Interviewer: What surface of the target does this nanobody cover? Here are the sequences, numbered sequentially along each chain.

Target, a low molecular weight protein arginine phosphatase: MPKSNHKKYKSILIVCSANTCRSPMAEAMLKKMIPDGIEIRSAGVSSIARNGGLMSLDARLALDDDEFYDEFFENFRTTSLRWHRDLIEQSDLILSMTREQKDKVLEFEEAKEKEVFTLKEFVRDDGSYKSSIFEDDISDPFGEDDSSYLRCREEIERCLKKVMEDVT

Starting binder: QVQLQESGGGLVQAGGSLRLSCAASGRTDDSPFMAWFRQTPGKEREFVAAIRWRSGKTLYADSVKGRLTISRGNAKNTVSLQMNVLKPDDTAVYYCAAIFSGADYNEAYWGQGTQVTVSS

Modelled complex:
Amino acid sequence: MPKSNHKKYKSILIVCSANTCRSPMAEAMLKKMIPDGIEIRSAGVSSIARNGGLMSLDARLALDDDEFYDEFFENFRTTSLRWHRDLIEQSDLILSMTREQKDKVLEFEEAKEKEVFTLKEFVRDDGSYKSSIFEDDISDPFGEDDSSYLRCREEIERCLKKVMEDVT
Amino acid sequence: QVQLQESGGGLVQAGGSLRLSCAASGRTDDSPFMAWFRQTPGKEREFVAAIRWRSGKTLYADSVKGRLTISRGNAKNTVSLQMNVLKPDDTAVYYCAAIFSGADYNEAYWGQGTQVTVSS
Repeated sequence: MPKSNHKKYKSILIVCSANTCRSPMAEAMLKKMIPDGIEIRSAGVSSIARNGGLMSLDARLALDDDEFYDEFFENFRTTSLRWHRDLIEQSDLILSMTREQKDKVLEFEEAKEKEVFTLKEFVRDDGSYKSSIFEDDISDPFGEDDSSYLRCREEIERCLKKVMEDVT
Repeated sequence: QVQLQESGGGLVQAGGSLRLSCAASGRTDDSPFMAWFRQTPGKEREFVAAIRWRSGKTLYADSVKGRLTISRGNAKNTVSLQMNVLKPDDTAVYYCAAIFSGADYNEAYWGQGTQVTVSS
């Protein structure tokens, strides 16, 4: 998949299932990497995603002990894409954590003509598409130990550094 | 099946201290968080503090850092919230919560709450 890597994006929407763990961590880290110039938001695409919920405590603990992340955690509320399709319309780039989530985003009429990728797909340098469903997925650490959340954070962070290079 | 009983609330003057306790019964998961939230009339419950039971790692709201301390209690399956240098803005109903893996708050167990009133 070719990247329009010199395109200037004004708004990025990051999507996971419930908007409690992976996408909030991604939103927080990317906002810290790109403090202005690009609107960065996150939402959940699953039917279980709710508006007004809190970020996972395990997800917060996986981020650095940092005042920026403390403030993010306290102010963050979950968003369900089902009830906020305006987020799709307002976004120039939509990045999901998994292929399944990408496919769910593409079911929205508002996503027609939008750039929608998994995070790993977007940052892949070789331009090849791998057919394995797990090579493009960032696994859900839900229900696992502290180290699973840390590995998930680190994997997301590696991808986001490449996103920052591509969009700035 | 998890039951939570808060205690230690009351009336205290500004600058004073109070210690809240929460006893949990029925806990069998060794990974969950115990947390304190608070709520004033007309507002949503707001996060105060949490402790990850196994590791002892803690999180605090910025508004309470340095003044409030969450810790595991002396009795099995208890947590406490030591509240120092209390301000009138700390007046609220304080709720204890047991939060299971992934911090899905829809699966949290809540206590009935204990009132803390800080007079000026």

Designer: It covers a hydrophobic patch formed by the target's Leu54, Leu57, Leu61 and Phe73, bordered by charged residues such as Asp58, Arg77 and Asp146. All structures and outcomes here are predictions, with no affinity measurements behind them.

Interviewer: Will Ala103Gly, in CDR3, let the binder engage the target more strongly?

Designer: Yes, far more strongly, by prediction. Alanine rests against target Ser56, whereas glycine's backbone hydrogen-bonds to target Tyr149. Removing the methyl group may let the loop settle closer. This design becomes the parent sequence.

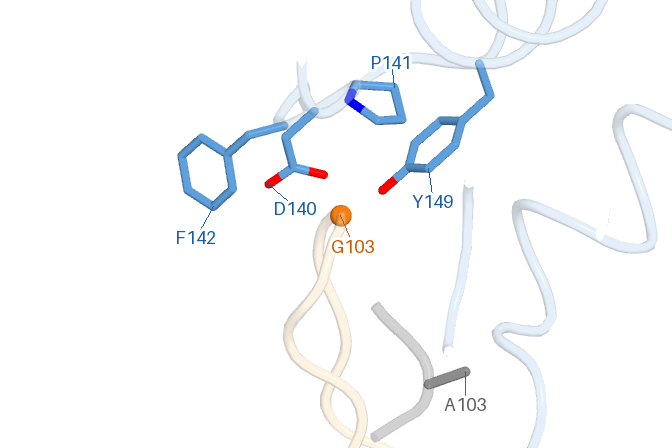
Ala103Gly near target Phe142 and Tyr149, with the old side chain gray, the new residue orange and the target blue. Only one of the repeated predictions is pictured each time, with dashes for its possible hydrogen bonds; the text goes by what most predictions agree on, which may be fewer bonds.

Interviewer: Are Met34Tyr, Ser101Val, Asp104Glu and Tyr105Ile tolerated together?

Designer: Yes, and predicted affinity improves, so all four carry forward. Ile105 meets target Leu54, Leu57 and Phe73, where tyrosine had no steady contact. Val101 and Glu104 pack against target Phe142, while Tyr34 makes no lasting contact. The Gly102 and Gly103 backbones now bond to target Ser56, Leu57 and Asp58, replacing the Tyr149 bond. No single mutation can take the credit.

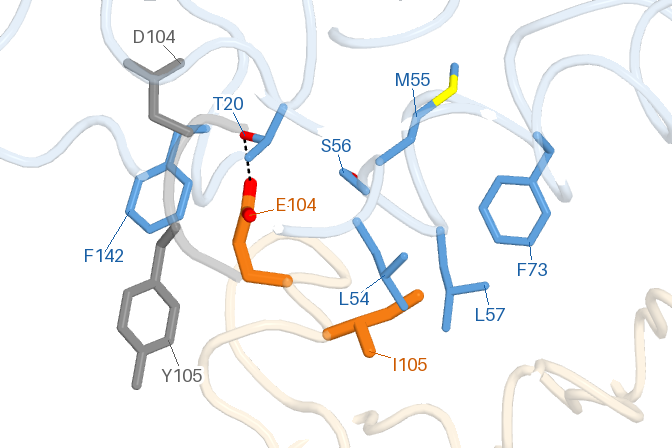
Asp104Glu and Tyr105Ile with target Thr20, Leu54, Leu57, Phe73 and Phe142.

Interviewer: Do Lys57Arg, Val101Ile, Ile105Tyr and Asn106Ser leave affinity intact?

Designer: No, predicted affinity drops sharply. The binder shifts, Tyr105 leaves the hydrophobic patch, and Ser106 lacks asparagine's hydrogen bond to the target's Leu54 backbone. The parent sequence stays.

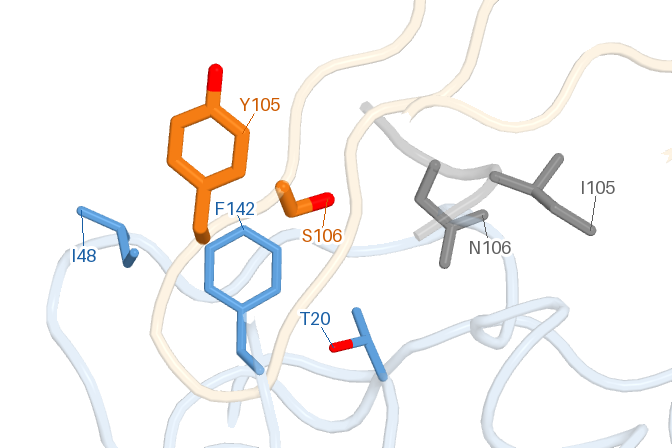
Ile105Tyr and Asn106Ser with target Thr20, Ile48 and Phe142.

Interviewer: Is the design with Lys57Arg and Gly102Tyr a weaker or stronger partner?

Designer: Much weaker, the model suggests. In CDR2, Arg57 keeps lysine's contact with target Leu61 and adds a hydrogen bond. But the pose moves, and binder positions 102 and 103 lose their backbone bonds to the target.

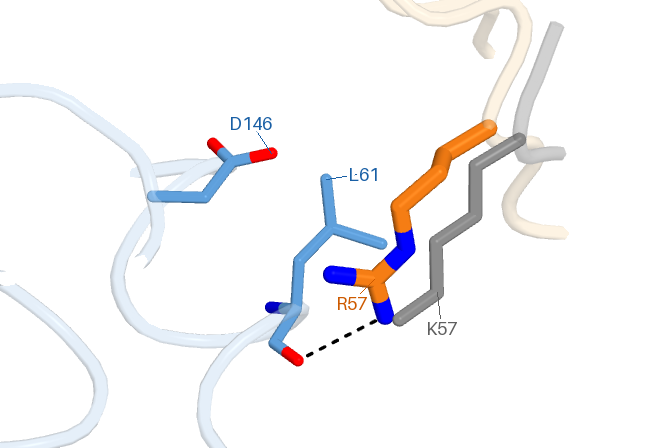
Lys57Arg with target Leu61 and Asp146.

Interviewer: How would binding shift with Gly103Trp and Asn106Asp?

Designer: It is expected to weaken greatly. Asp106 forms a salt bridge with target Arg50, but tryptophan gives up glycine's bonds to target Leu57 and Asp58. The large ring probably cannot fit where the backbone approaches so closely.

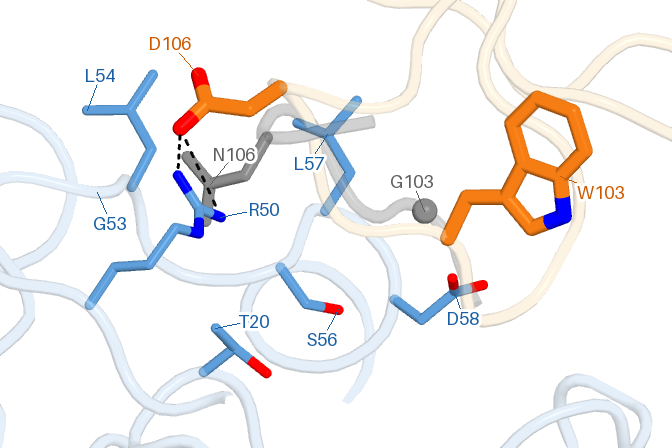
Gly103Trp and Asn106Asp with target Arg50, Leu54, Leu57 and Asp58.

Interviewer: Will Gly103Ala with Glu104Asp make the binder engage more strongly?

Designer: No, less strongly, in the prediction. Ala103 loses those same backbone bonds. The shorter Asp104 only grazes target Thr20 and Phe142, which glutamate contacts firmly. Either reversal could be responsible.

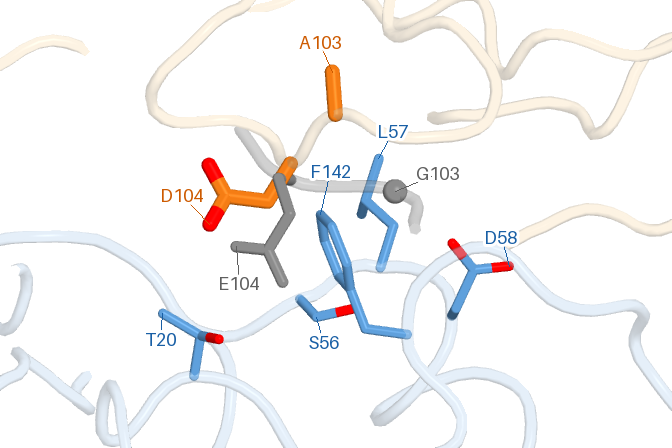
Gly103Ala and Glu104Asp with target Thr20, Leu57, Asp58 and Phe142.

Interviewer: Is Gly102Tyr alone tolerated?

Designer: No, much of the predicted affinity is lost. Tyrosine merely brushes target Phe142, while the bonds to target Ser56, Leu57 and Asp58 disappear. This mutation could therefore account for the earlier loss alongside Lys57Arg.

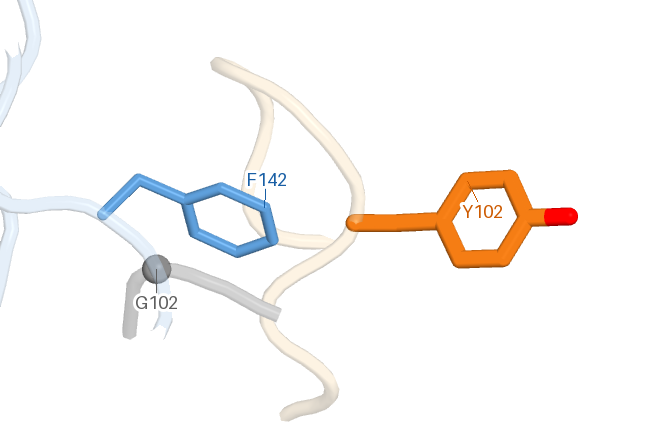
Gly102Tyr beside target Phe142.

Interviewer: Do Phe33Asn and Gly103Glu leave affinity intact?

Designer: No, computed affinity falls steeply, and no reliable binding arrangement emerges to explain it. In the parent sequence, CDR1's Phe33 covers target Leu57, Asp58 and Leu61. Plausibly, asparagine removes that hydrophobic cover while glutamate crowds the loop near acidic target Asp58.

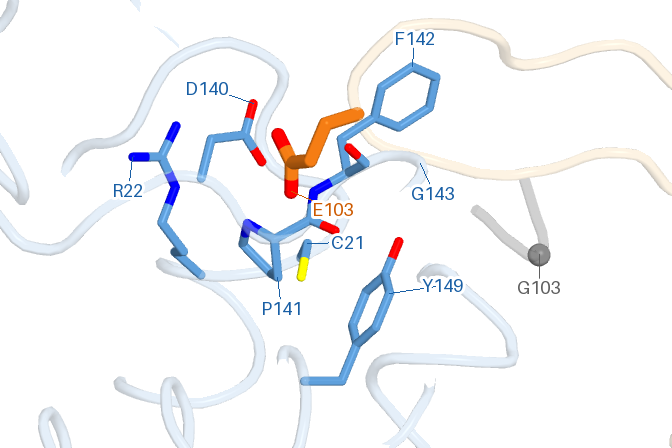
Gly103Glu, overlaid on the parent sequence's pose, with target Arg22, Asp140, Phe142 and Tyr149.

Interviewer: Do Arg52Lys, Gly102Tyr, Asn106Ser and Ala108Tyr make a weaker or stronger partner?

Designer: Apparently neither, as modelled, so the parent sequence stays. The pose shifts and Tyr102 again loses the bond to target Ser56. However, CDR2's Lys52 keeps arginine's salt bridges to target Asp58 and Asp146 and adds contact with Leu61, while Tyr108 newly reaches target Leu54. These gains may offset the loss.

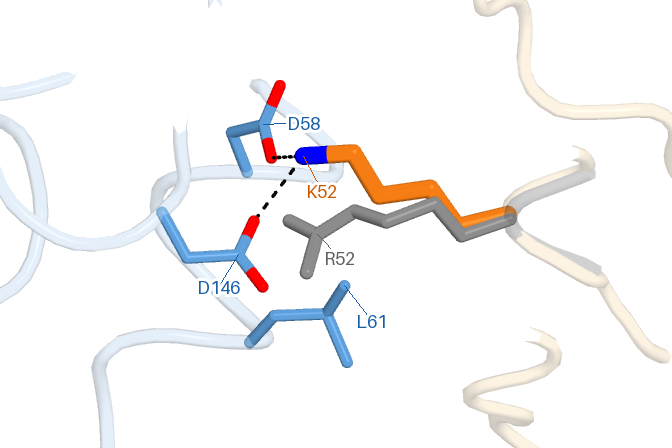
Arg52Lys with target Asp58, Leu61 and Asp146.

Interviewer: How would binding shift with just Gly102Tyr and Asn106Ser?

Designer: It would likely weaken greatly, according to the prediction. The binder moves, and neither new residue holds a steady contact. That suggests Arg52Lys, Ala108Tyr or both compensate in the previous design.

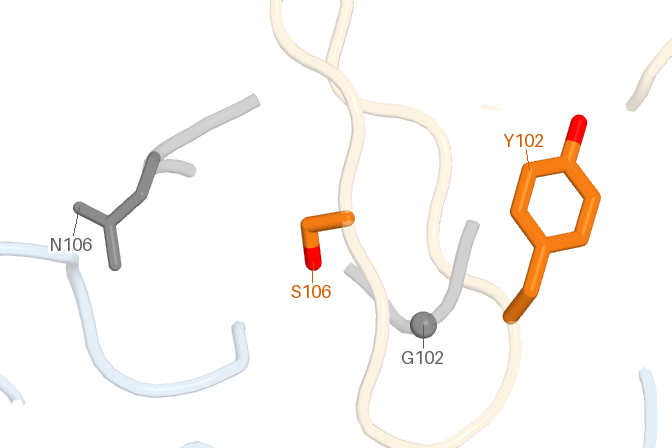
Gly102Tyr and Asn106Ser, with no target residue near enough to draw.

Interviewer: Will Ser31Ile with Arg52Lys let the binder engage more strongly?

Designer: Yes, more strongly, as computed, and this becomes the parent sequence. Lys52 again keeps both salt bridges and packs against target Leu61, which binder Lys57 releases. Position 31, in CDR1, has no steady contact before or after. The contacts point toward lysine, but an indirect effect of isoleucine remains possible.

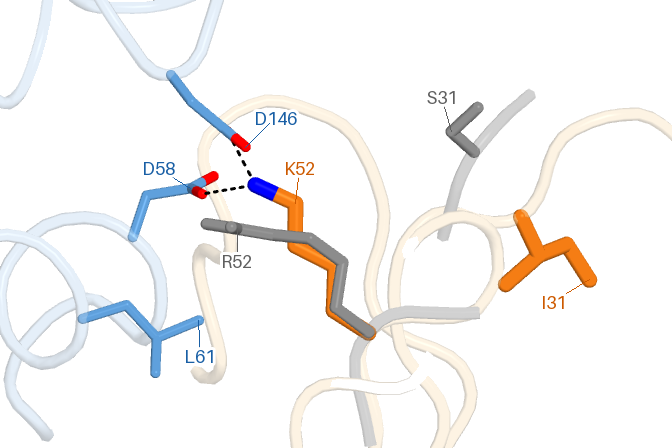
Ser31Ile and Arg52Lys with target Asp58, Leu61 and Asp146.

Interviewer: Are Lys52Arg, Gly102Arg, Asn106His and Glu107Phe tolerated?

Designer: No, predicted affinity falls heavily. The pose changes and the backbone bonds from binder positions 102 and 103 vanish. His106 lacks asparagine's bonds to target Arg50 and Leu54, and Phe107 cannot replace glutamate's salt bridge to Arg50.

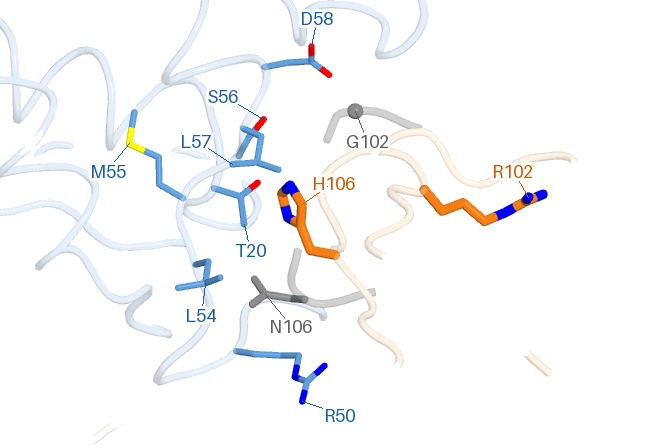
Gly102Arg and Asn106His with target Arg50, Leu54, Ser56 and Asp58.

Interviewer: Do Phe33Asn and Gly102Met leave affinity intact?

Designer: No, modelled affinity drops sharply. Of phenylalanine's target partners, the smaller, polar Asn33 keeps only Leu57. Met102 reaches target Phe142 but loses the Ser56 bond, and the binder shifts.

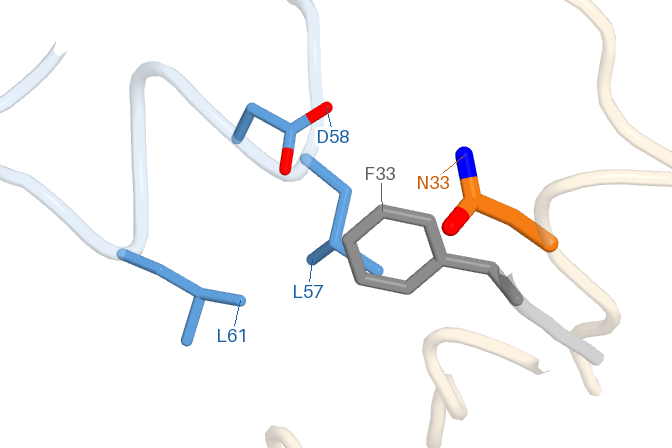
Phe33Asn with target Leu57, Asp58 and Leu61.

Interviewer: Do Ile99Val, Val101Thr, Gly102Tyr and Ile105Tyr make a weaker or stronger partner?

Designer: Weaker, the prediction indicates. Val99 still touches target Leu57, and Thr101 hydrogen-bonds to target Asp58. But in the shifted pose, Tyr105 leaves the hydrophobic patch and Gly103 loses its bonds to target Leu57 and Asp58.

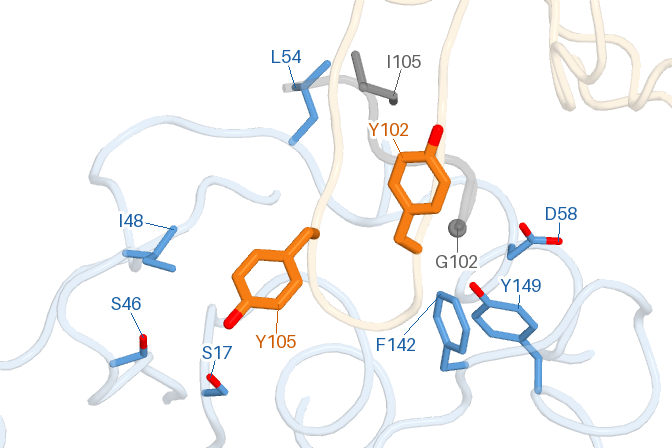
Gly102Tyr and Ile105Tyr with target Ile48, Leu54, Asp58 and Phe142.

Interviewer: How would binding shift with Ile105Trp?

Designer: It is predicted to weaken. Tryptophan keeps target Leu54 and Leu57 and bonds to the Met55 backbone, but loses Phe73. Binder Gly103 and Asn106 each lose a hydrogen bond, so the extra bulk probably displaces the loop.

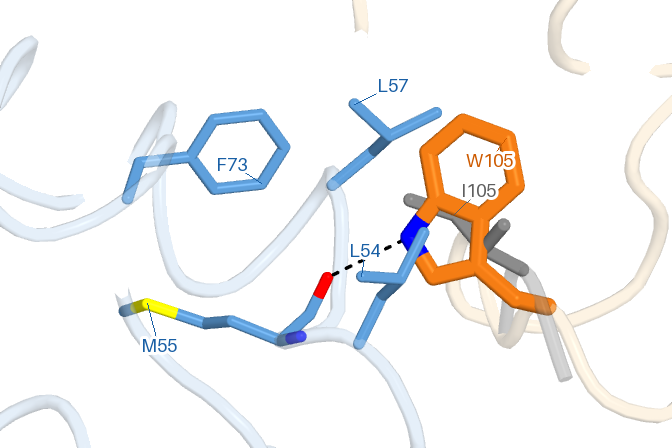
Ile105Trp with target Leu54, Met55, Leu57 and Phe73.

Interviewer: Which design comes out best overall?

Designer: The one carrying Ser31Ile, Met34Tyr, Arg52Lys, Ser101Val, Ala103Gly, Asp104Glu and Tyr105Ile, predicted to bind far better than the starting binder.

Final sequence: QVQLQESGGGLVQAGGSLRLSCAASGRTDDIPFYAWFRQTPGKEREFVAAIKWRSGKTLYADSVKGRLTISRGNAKNTVSLQMNVLKPDDTAVYYCAAIFVGGEINEAYWGQGTQVTVSS

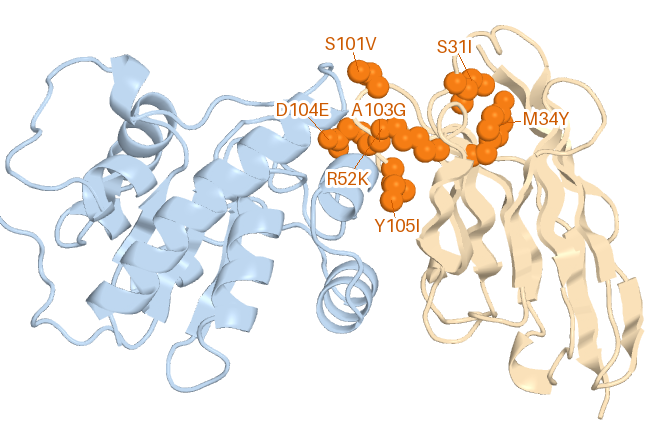
The final complex, with the target pale blue, the binder pale orange and the changed side chains as orange spheres.

Interviewer: What does this target want from a binder?

Designer: The predictions favor glycines at binder positions 102 and 103, letting the backbone hydrogen-bond to target Ser56, Leu57 and Asp58. Around them, they favor hydrophobic cover: Phe33 and Ile105 on the leucine patch, and Val101 on target Phe142. At the edges, the best design pairs Lys52 with target Asp58 and Asp146, Glu104 with Thr20, Asn106 with the Leu54 backbone, and Glu107 with Arg50. Its framework adds salt bridges from Glu44 and Lys65 to target Arg77 and Asp70.

The predictions argue against side chains at 103, bulk at 102 without compensating changes, large aromatics at 105 and probably a small polar residue at 33. New contacts seldom make up for disturbing the loop's backbone fit.